The target is the phage tail assembly protein from Enterobacterales, possibly a single domain of it.

Target sequence: MHDTYPLRFPYPLANGEMLTQVTVRRLTVRDMKQVRKQSQDPSDLDELLVASMTGLLPEDLDKMDLADYQALHGRFRGFAGLDTVSGTTA

Starting minibinder sequence: SSPEADQRIAQRRLAVVMTHFDLKVSILLARQAARGDRRINRRLDRLERRVDETAQAQLREIDEIDAAQ

Predicted complex (target, then binder):
Amino acid sequence: MHDTYPLRFPYPLANGEMLTQVTVRRLTVRDMKQVRKQSQDPSDLDELLVASMTGLLPEDLDKMDLADYQALHGRFRGFAGLDTVSGTTA
Amino acid sequence: SSPEADQRIAQRRLAVVMTHFDLKVSILLARQAARGDRRINRRLDRLERRVDETAQAQLREIDEIDAAQ
């Protein structure tokens, strides 16, 4: 539901600005096609997808607290239609 | 390729990426719990290689399906 996620652990970006919250957009088919063209490595794909959905540079994502990064994962998974906690599975 | 097929391919790729990430986080946390124990970290290194190889193989398979449609 939320398209804005407040970080538990704010930190400075490479440009010097303090990151305190992240706005997350929905994942599209185009996003997946574009990131797949950029790398064959699953870890790179993950980071590029998160970068695309948040507007953050990969180098700035590298500094994010893991708990915050995992929370973003949960949010964009739901937006992408991979909701593993929906309860639609019997 | 159709829009429905493209959507299915994208969802399959995403599922692989998300599963791989979850497993990589689990390994990282296990390394932290191991506190530098060499025997445990060598086993985690082997596990991590298998996790990476599996995801890479799954992504290549999806690429082949995508190219064939």
């Amino acid at each position: 539901m939320h398209d804005t996620y407040p970080l538990r652990f704010p930190y400075p970006l490479a440009n010097g600005e303090m990151l305190t919250q992240v706005t997350v957009r929905r994942l599209t088919v185009r996003d997946m096609k574009q990131v797949r063209k950029q790398s064959q490595d699953p870890s790179d794909l993950d980071e590029l997808l998160v970068a695309s959905m948040t507007g953050l540079l990969p180098e700035d994502l590298d500094k994010m607290d893991l708990a915050d990064y995992q929370a973003l994962h949960g949010r964009f998974r739901g937006f992408a239609g991979l909701d593993t906690v929906s309860g639609t599975t019997a | 390729s159709s829009p429905e097929a493209d959507q299915r391919i994208a969802q399959r790729r995403l599922a692989v990426v998300m599963t791989h990430f979850d497993l990589k986080v689990s390994i990282l946390l296990a390394r932290q719990a191991a506190r530098g124990d060499r025997r445990i970290n060598r086993r985690l290194d082997r596990l991590e290689r298998r996790v990476d190889e599996t995801a890479q193989a799954q992504l290549r398979e999806i690429d082949e399906i995508d190219a064939a449609q």

Nothing here has been assayed: all structures and effects on binding are a model's predictions.

## Candidate 1: Gln7Glu, Val17Glu, Leu59Ala

The starting design is the first reference. Its Gln7 grazes target Val29, Val17 rests against target Leu45 and Asp46, and Leu59, on helix 2, meets target Arg36, Pro42 and Leu45. Predicted binding after these edits is far worse than that of the reference.

No reliable bound structure emerges. Glu17 probably forces a negative charge against target Asp46 while Ala59 removes hydrophobic bulk, though their effects cannot be separated.

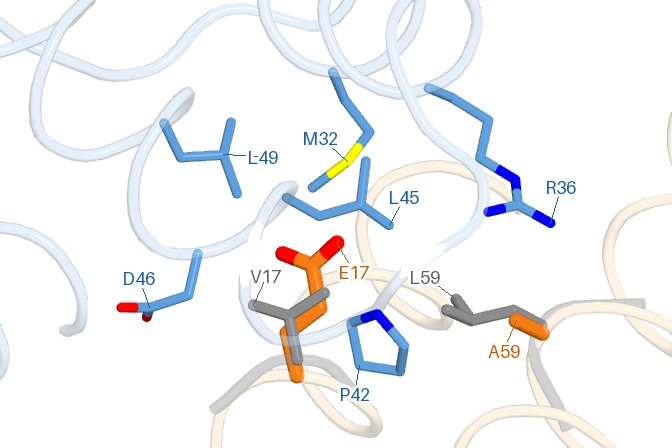
Val17Glu and Leu59Ala overlaid on the reference pose, with old side chains gray, new ones orange, and target residues including Pro42, Leu45 and Asp46 blue. Here and below, any dashes link polar atoms that lie close in one sampled model; some don't hold up in repeat predictions, and the text doesn't count them.

## Candidate 2: Phe21Arg, Asp22Val

On binder helix 1, Phe21 nestles among target Asp46, Tyr69, Gln70 and His73, and Asp22 forms a salt bridge with target Arg77. All told, this variant is predicted to bind much more weakly.

The model cannot place it with confidence. Giving up an aromatic ring and a charge pair together is a plausible cause.

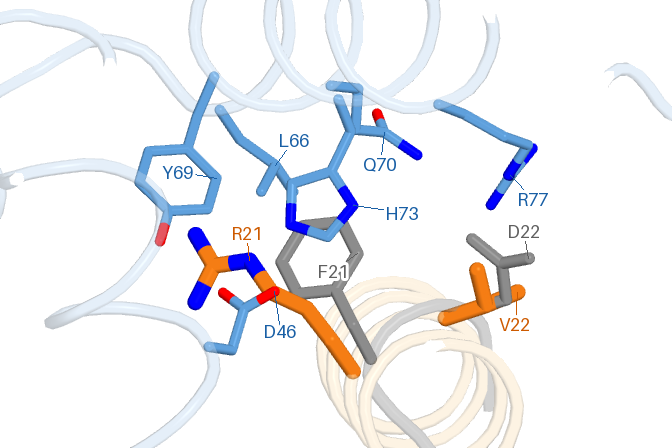
Phe21Arg and Asp22Val overlaid on the reference pose, near target Tyr69, His73 and Arg77.

## Candidate 3: Asp6Glu, Leu14Asp, Met18Tyr

Binder Asp6 pairs with target Lys33, Leu14 sits among target Leu27, Met32, Ala80 and Leu82, and Met18 lies against target His73, Phe76 and Arg77. In the model, the edits appear to compromise binding severely.

The binding mode becomes uncertain. A carboxylate in the greasy site around binder position 14 is the chief suspect, since burying charge is costly, but the bulkier Tyr18 may contribute.

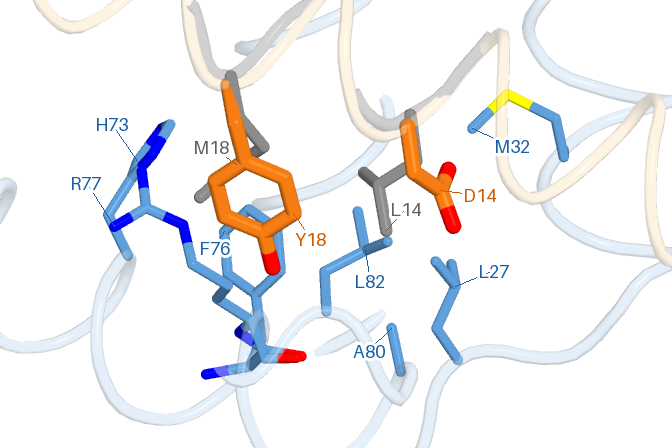
Met18Tyr and Leu14Asp overlaid on the reference pose, with target Met32, Phe76 and Ala80.

## Candidate 4: Leu59Arg, Asp63Ser

Both binder residues face target Arg36: Asp63 forms a salt bridge with it, and Leu59 touches it along with target Pro42 and Leu45. With these edits, the binder is expected to bind far less avidly.

There is no dependable complex to inspect. Adding a positive charge beside target Arg36 while removing its acidic partner probably creates repulsion.

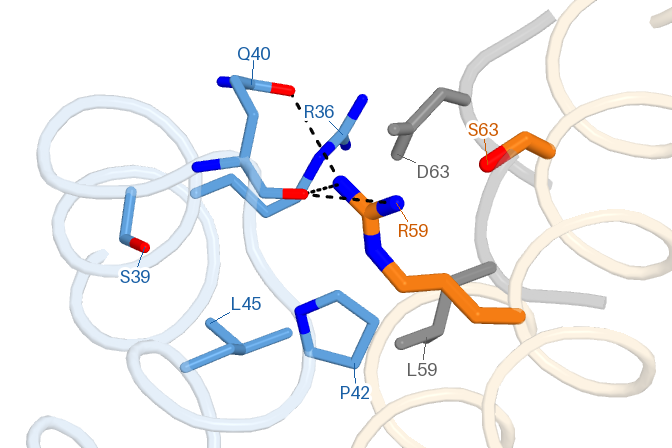
Leu59Arg and Asp63Ser beside target Arg36, Pro42 and Leu45.

## Candidate 5: Gln7His, Phe21Ala

Binder Gln7 only brushes target Val29, whereas Phe21 presses against target Asp46, Tyr69, Gln70 and His73. Carrying both edits, the binder is predicted to bind worse than the reference.

His7 remains peripheral, and Ala21 scarcely reaches target Asp46 and His73. Binder Gln11 gains a hydrogen bond to the backbone of target Ala80, and binder Asp63 settles against target Arg36, but these apparently cannot make up for the missing ring.

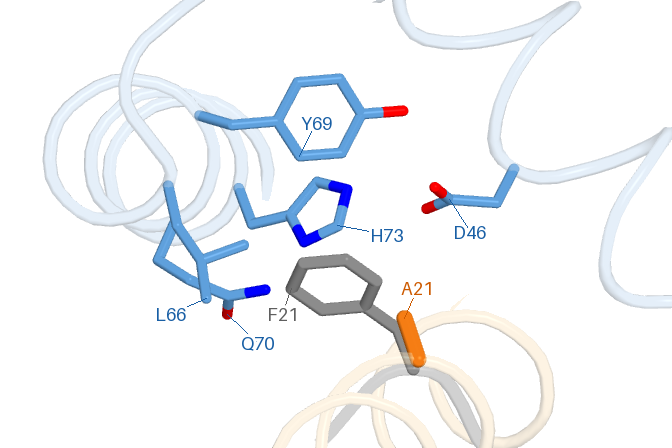
Phe21Ala among target Asp46, Tyr69, Gln70 and His73.

## Candidate 6: Gln7Arg, Ala15Gln

Binder Gln7 and Ala15 make glancing contact with target Val29 and Leu82, respectively. Computed binding after the edits is on par with that of the reference, which stays unchanged.

Arg7 now leans on target Val29, Gln15 finds no lasting partner, and binder Gln11 meets target Leu82. These rim positions seem to matter little.

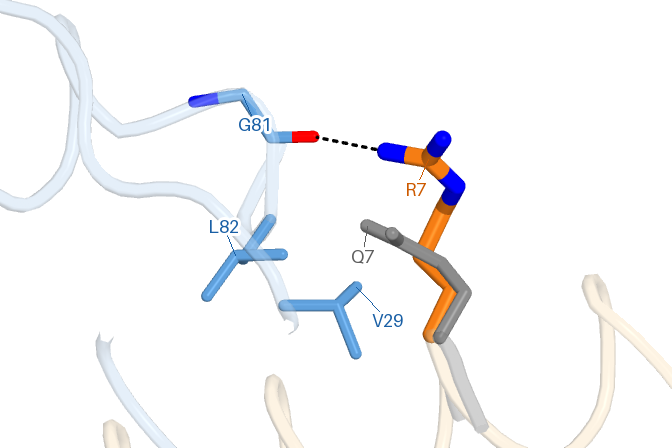
Gln7Arg with target Val29, Gly81 and Leu82.

## Candidate 7: Leu14Lys, Asp63Pro

Binder Leu14 occupies the hydrophobic patch around target Met32 and Ala80, and Asp63 pairs with target Arg36. Overall, the variant is modelled as binding much more weakly.

No trustworthy pose is found. Lysine, like aspartate earlier, probably suits the nonpolar patch poorly, while proline removes a charge pair and may distort helix 2.

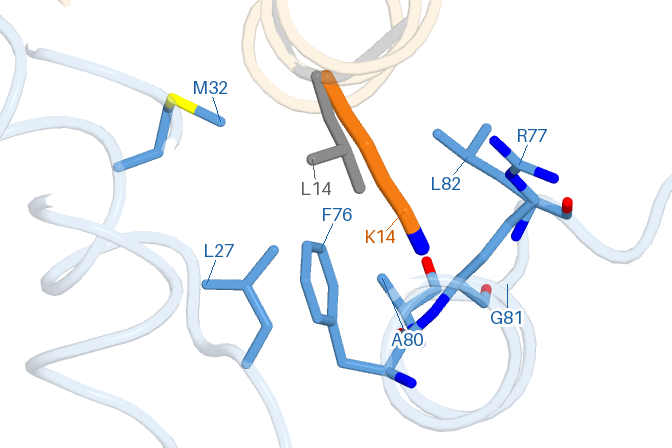
Leu14Lys overlaid on the reference pose, among target Leu27, Met32, Ala80 and Leu82.

## Candidate 8: Leu14Ile, Met18Leu, His20Asn

Binder Leu14 touches target Leu27, Met32, Ala80 and Leu82; Met18 touches target His73, Phe76 and Arg77; and His20 covers target Pro42 and Ser43. By the prediction, these edits appear to weaken binding.

Ile14 trades target Leu27 and Met32 for Phe76, Leu18 keeps the same partners, and Asn20 retains only target Pro42. Binder Leu59 also loses target Leu45. Shape may therefore matter as well as hydrophobicity, though no edit is tested alone.

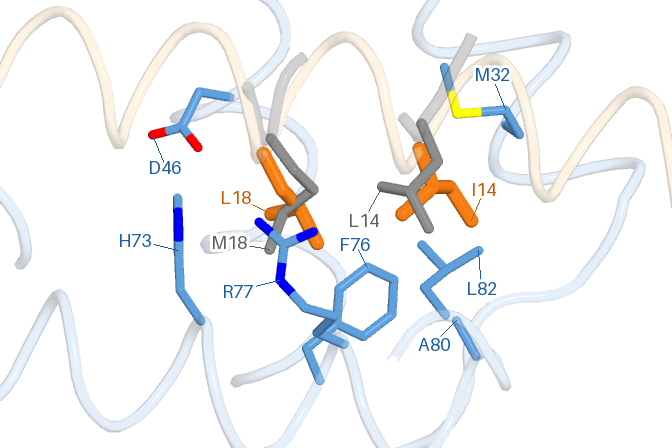
Leu14Ile and Met18Leu with target Met32, His73, Phe76 and Ala80.

## Candidate 9: Gln56Arg, Asp63Asn

On binder helix 2, Gln56 rests on target Pro42, and Asp63 makes its salt bridge with target Arg36. With these edits, the binder is expected to bind more avidly, and it becomes the reference.

Arg56 keeps the proline contact and adds a salt bridge to target Asp41. Asn63 exchanges its charge pair for a hydrogen bond to target Gln40, and binder Leu59 leaves target Arg36. The new polar contacts plausibly outweigh the losses, but the credit belongs to the pair.

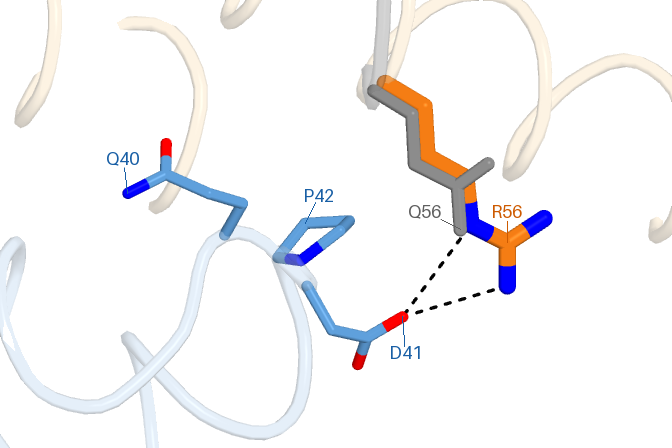
Gln56Arg beside target Gln40, Asp41 and Pro42.

## Candidate 10: Gln11Trp, Val17Ile, His20Phe

Binder Gln11 has no stable partner, Val17 fits against target Leu45 and Asp46, and His20 lies on target Pro42 and Ser43. Carrying these edits, the binder is predicted to bind far worse than the reference.

Its placement is unresolved. Each edit adds bulk, so crowding is possible, but there are no contacts to confirm it.

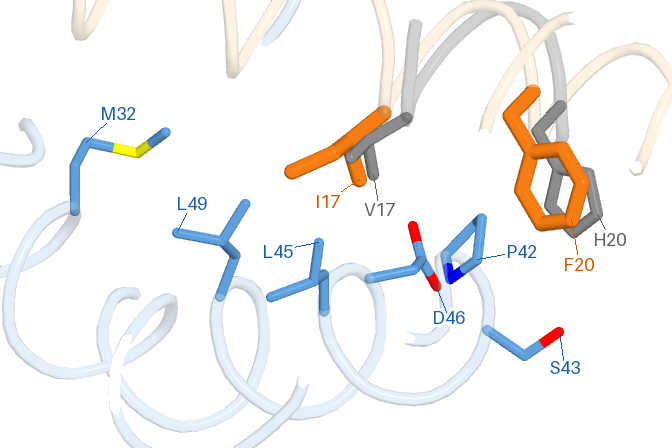
Val17Ile and His20Phe near target Pro42, Ser43, Leu45 and Asp46.

## Candidate 11: Asp6Gln, Leu59Ser

Binder Asp6 lies against target Lys33 in a salt bridge, and Leu59 covers target Pro42 and Leu45. Modelled binding after the edits is much worse than that of the reference.

The complex is no longer well defined. Glutamine lacks the charge and serine lacks the nonpolar surface of the residues they replace, and either loss could be responsible.

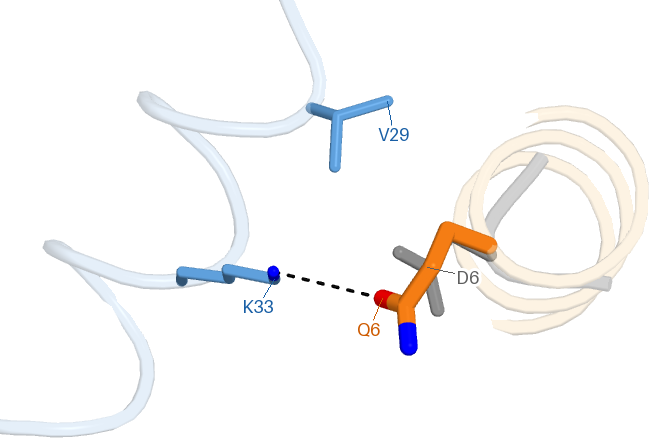
Asp6Gln with target Val29 and Lys33.

## Candidate 12: Ala10Ile, Arg13Tyr

Binder Ala10 touches target Val29 and Met32. Binder Arg13 lies along target Met32 and Arg36, bringing positive charges close together. All told, the variant is computed to bind more weakly.

Both new residues keep those partners, and Ile10 adds target Thr28. Elsewhere, binder Asp6 loses its bridge to target Lys33 and meets Val29, binder Val17 shifts from target Leu45 to Leu49, and binder Asn63 hydrogen-bonds to target Arg36. The bulky replacements may nudge helix 1 out of position, outweighing any relief from repulsion.

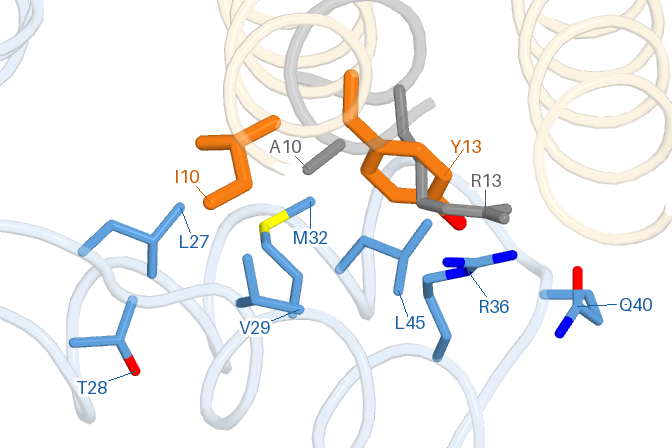
Arg13Tyr and Ala10Ile near target Thr28, Val29, Met32 and Arg36.

## Candidate 13: Gln7Ala, Arg13Val, Gln32Arg

Binder Gln7 skims target Val29, Arg13 contacts target Met32 and the like-charged Arg36, and binder Gln32 has no persistent target contact. In the model, the edits appear to boost binding, and all three pass into the reference.

Val13 keeps both partners without the charge, while Ala7 stays marginal and Arg32 stays unengaged. Binder Asn63 gains a hydrogen bond to target Arg36, and binder Ala10 loses target Val29. Removing repulsion with a compact side chain is the likeliest explanation, although Arg13Val is not isolated.

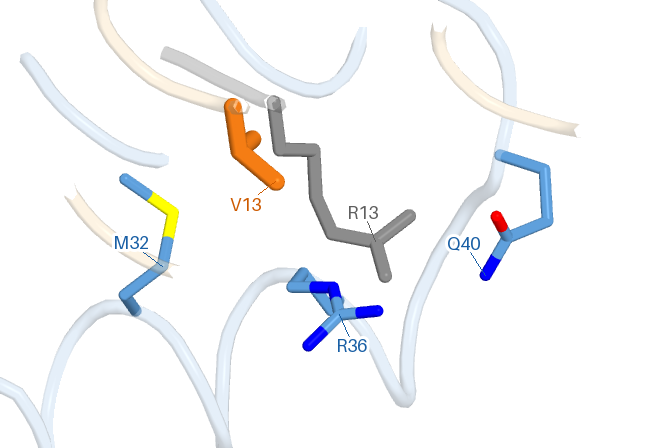
Arg13Val with target Met32, Arg36 and Gln40.

## Candidate 14: Ala7Leu, Val13Pro, Asn63Pro

Binder Ala7 grazes target Val29, Val13 sits against target Met32 and Arg36, and Asn63 hydrogen-bonds to target Arg36 and Gln40. With these edits, the binder is predicted to bind far less avidly.

Leu7 makes no sustained contact, and Pro13 keeps the valine's partners. Target Arg36 now hydrogen-bonds to the binder backbone at Leu59, Ile62 and Pro63, but loses a salt bridge with binder Asp66. The bridge from binder Asp6 to target Lys33 also breaks. Proline cannot donate a helical hydrogen bond, so both helices may be disturbed.

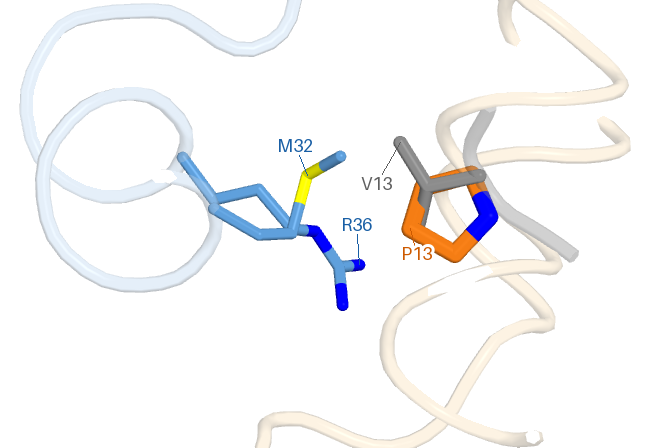
Val13Pro against target Met32 and Arg36.

## Candidate 15: Gln11Arg, Asp22Glu, Asn63Asp

Binder Gln11 just reaches target Ala80, Asp22 pairs with target Arg77, and Asn63 bonds to target Arg36 and Gln40. Carrying these edits, the binder is expected to bind like the reference, and they are not kept.

Arg11 rests on target Ala80, and Glu22 preserves the salt bridge. Asp63 pairs with target Arg36 while still hydrogen-bonding to Gln40. The swaps at 22 and 63 probably retain the chemistry that matters.

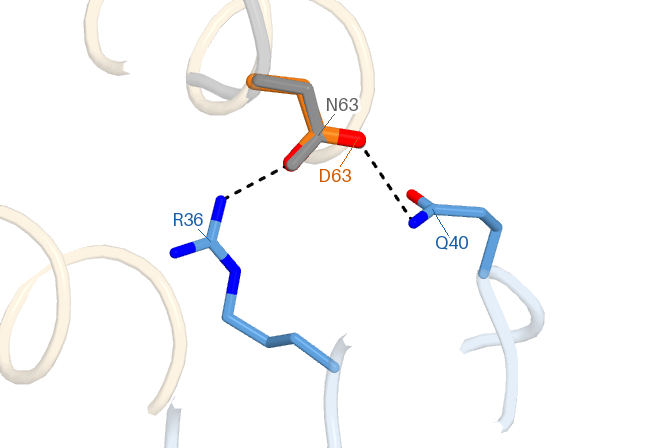
Asn63Asp with target Arg36 and Gln40.

## Candidate 16: Leu14Pro, Asn63Val

In the current reference, Leu14 contacts target Met32 and Ala80, and Asn63 engages target Arg36 and Gln40. Predicted binding after the edits is far worse than that of the reference.

No convincing arrangement results. Proline probably disrupts helix 1 at a hydrophobic anchor, and valine cannot make the asparagine's side-chain hydrogen bonds.

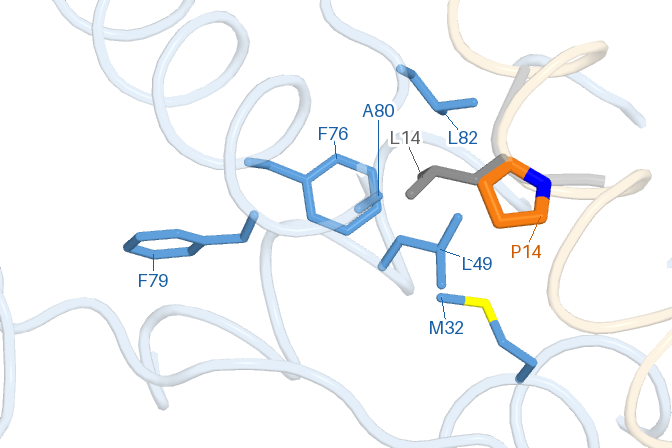
Leu14Pro among target Met32, Phe76 and Ala80.

## Candidate 17: Asp6Lys, Arg56Glu

Binder Asp6 pairs with target Lys33. Binder Arg56 rests on target Pro42, without its earlier salt bridge in this reference. Altogether, the variant is predicted to bind more weakly.

Lys6 loses the charge pair and only brushes target Val29. Glu56 stays on the proline but brings a negative charge near target Asp41. Both reversals seem to oppose the target's local charges.

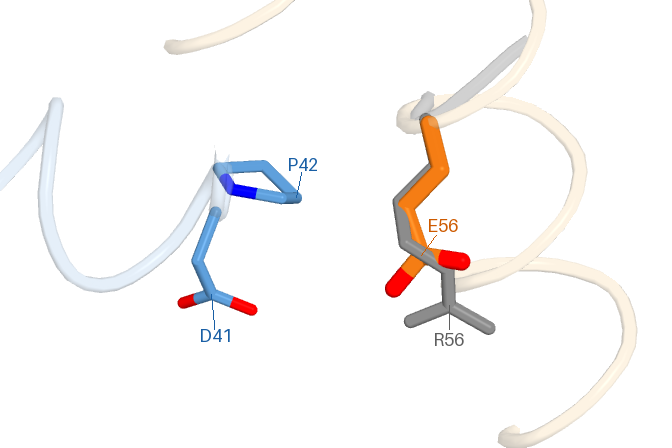
Arg56Glu beside target Asp41 and Pro42.

## The resulting design

Candidate 13 is the best overall and is predicted to bind far better than the start. It carries Gln7Ala, Arg13Val, Gln32Arg, Gln56Arg and Asp63Asn.

Final sequence: SSPEADARIAQRVLAVVMTHFDLKVSILLARRAARGDRRINRRLDRLERRVDETARAQLREINEIDAAQ

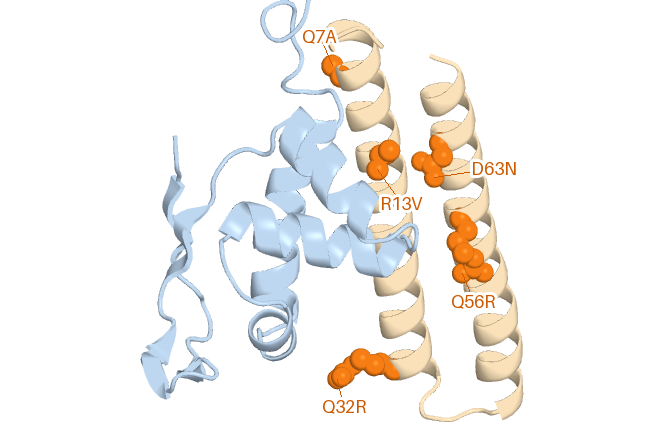
The final complex, with the target pale blue, the binder pale orange, and side chains that differ from the start as orange spheres.

## What this target wants from a binder

Because every candidate combines edits, preferences at single positions are inferences. The predictions favor keeping a closely fitted hydrophobic face on the binder: Leu14 against target Met32 and Ala80, Val17 against target Leu45, Met18 against target Phe76, aromatic Phe21 beside target Tyr69 and His73, and Leu59 over target Pro42 and Leu45. Small Ala10 and compact, uncharged Val13 suit the surface at target Met32, while binder His20 helps cover target Pro42.

Around this face, they favor complementary polar residues: acids at binder 6, 22 and 66 for target Lys33, Arg77 and Arg36, respectively; arginine at 56 near target Asp41; and asparagine or aspartate at 63 for target Arg36 and Gln40. Binder positions 7 and 15 look tolerant.

The predictions disfavor charges at binder 14, 17, 21 or 59, small replacements at 21 or 59, extra bulk around 10, 17 and 20, prolines within the helices, and like charges facing target Lys33, Arg36 or Asp41.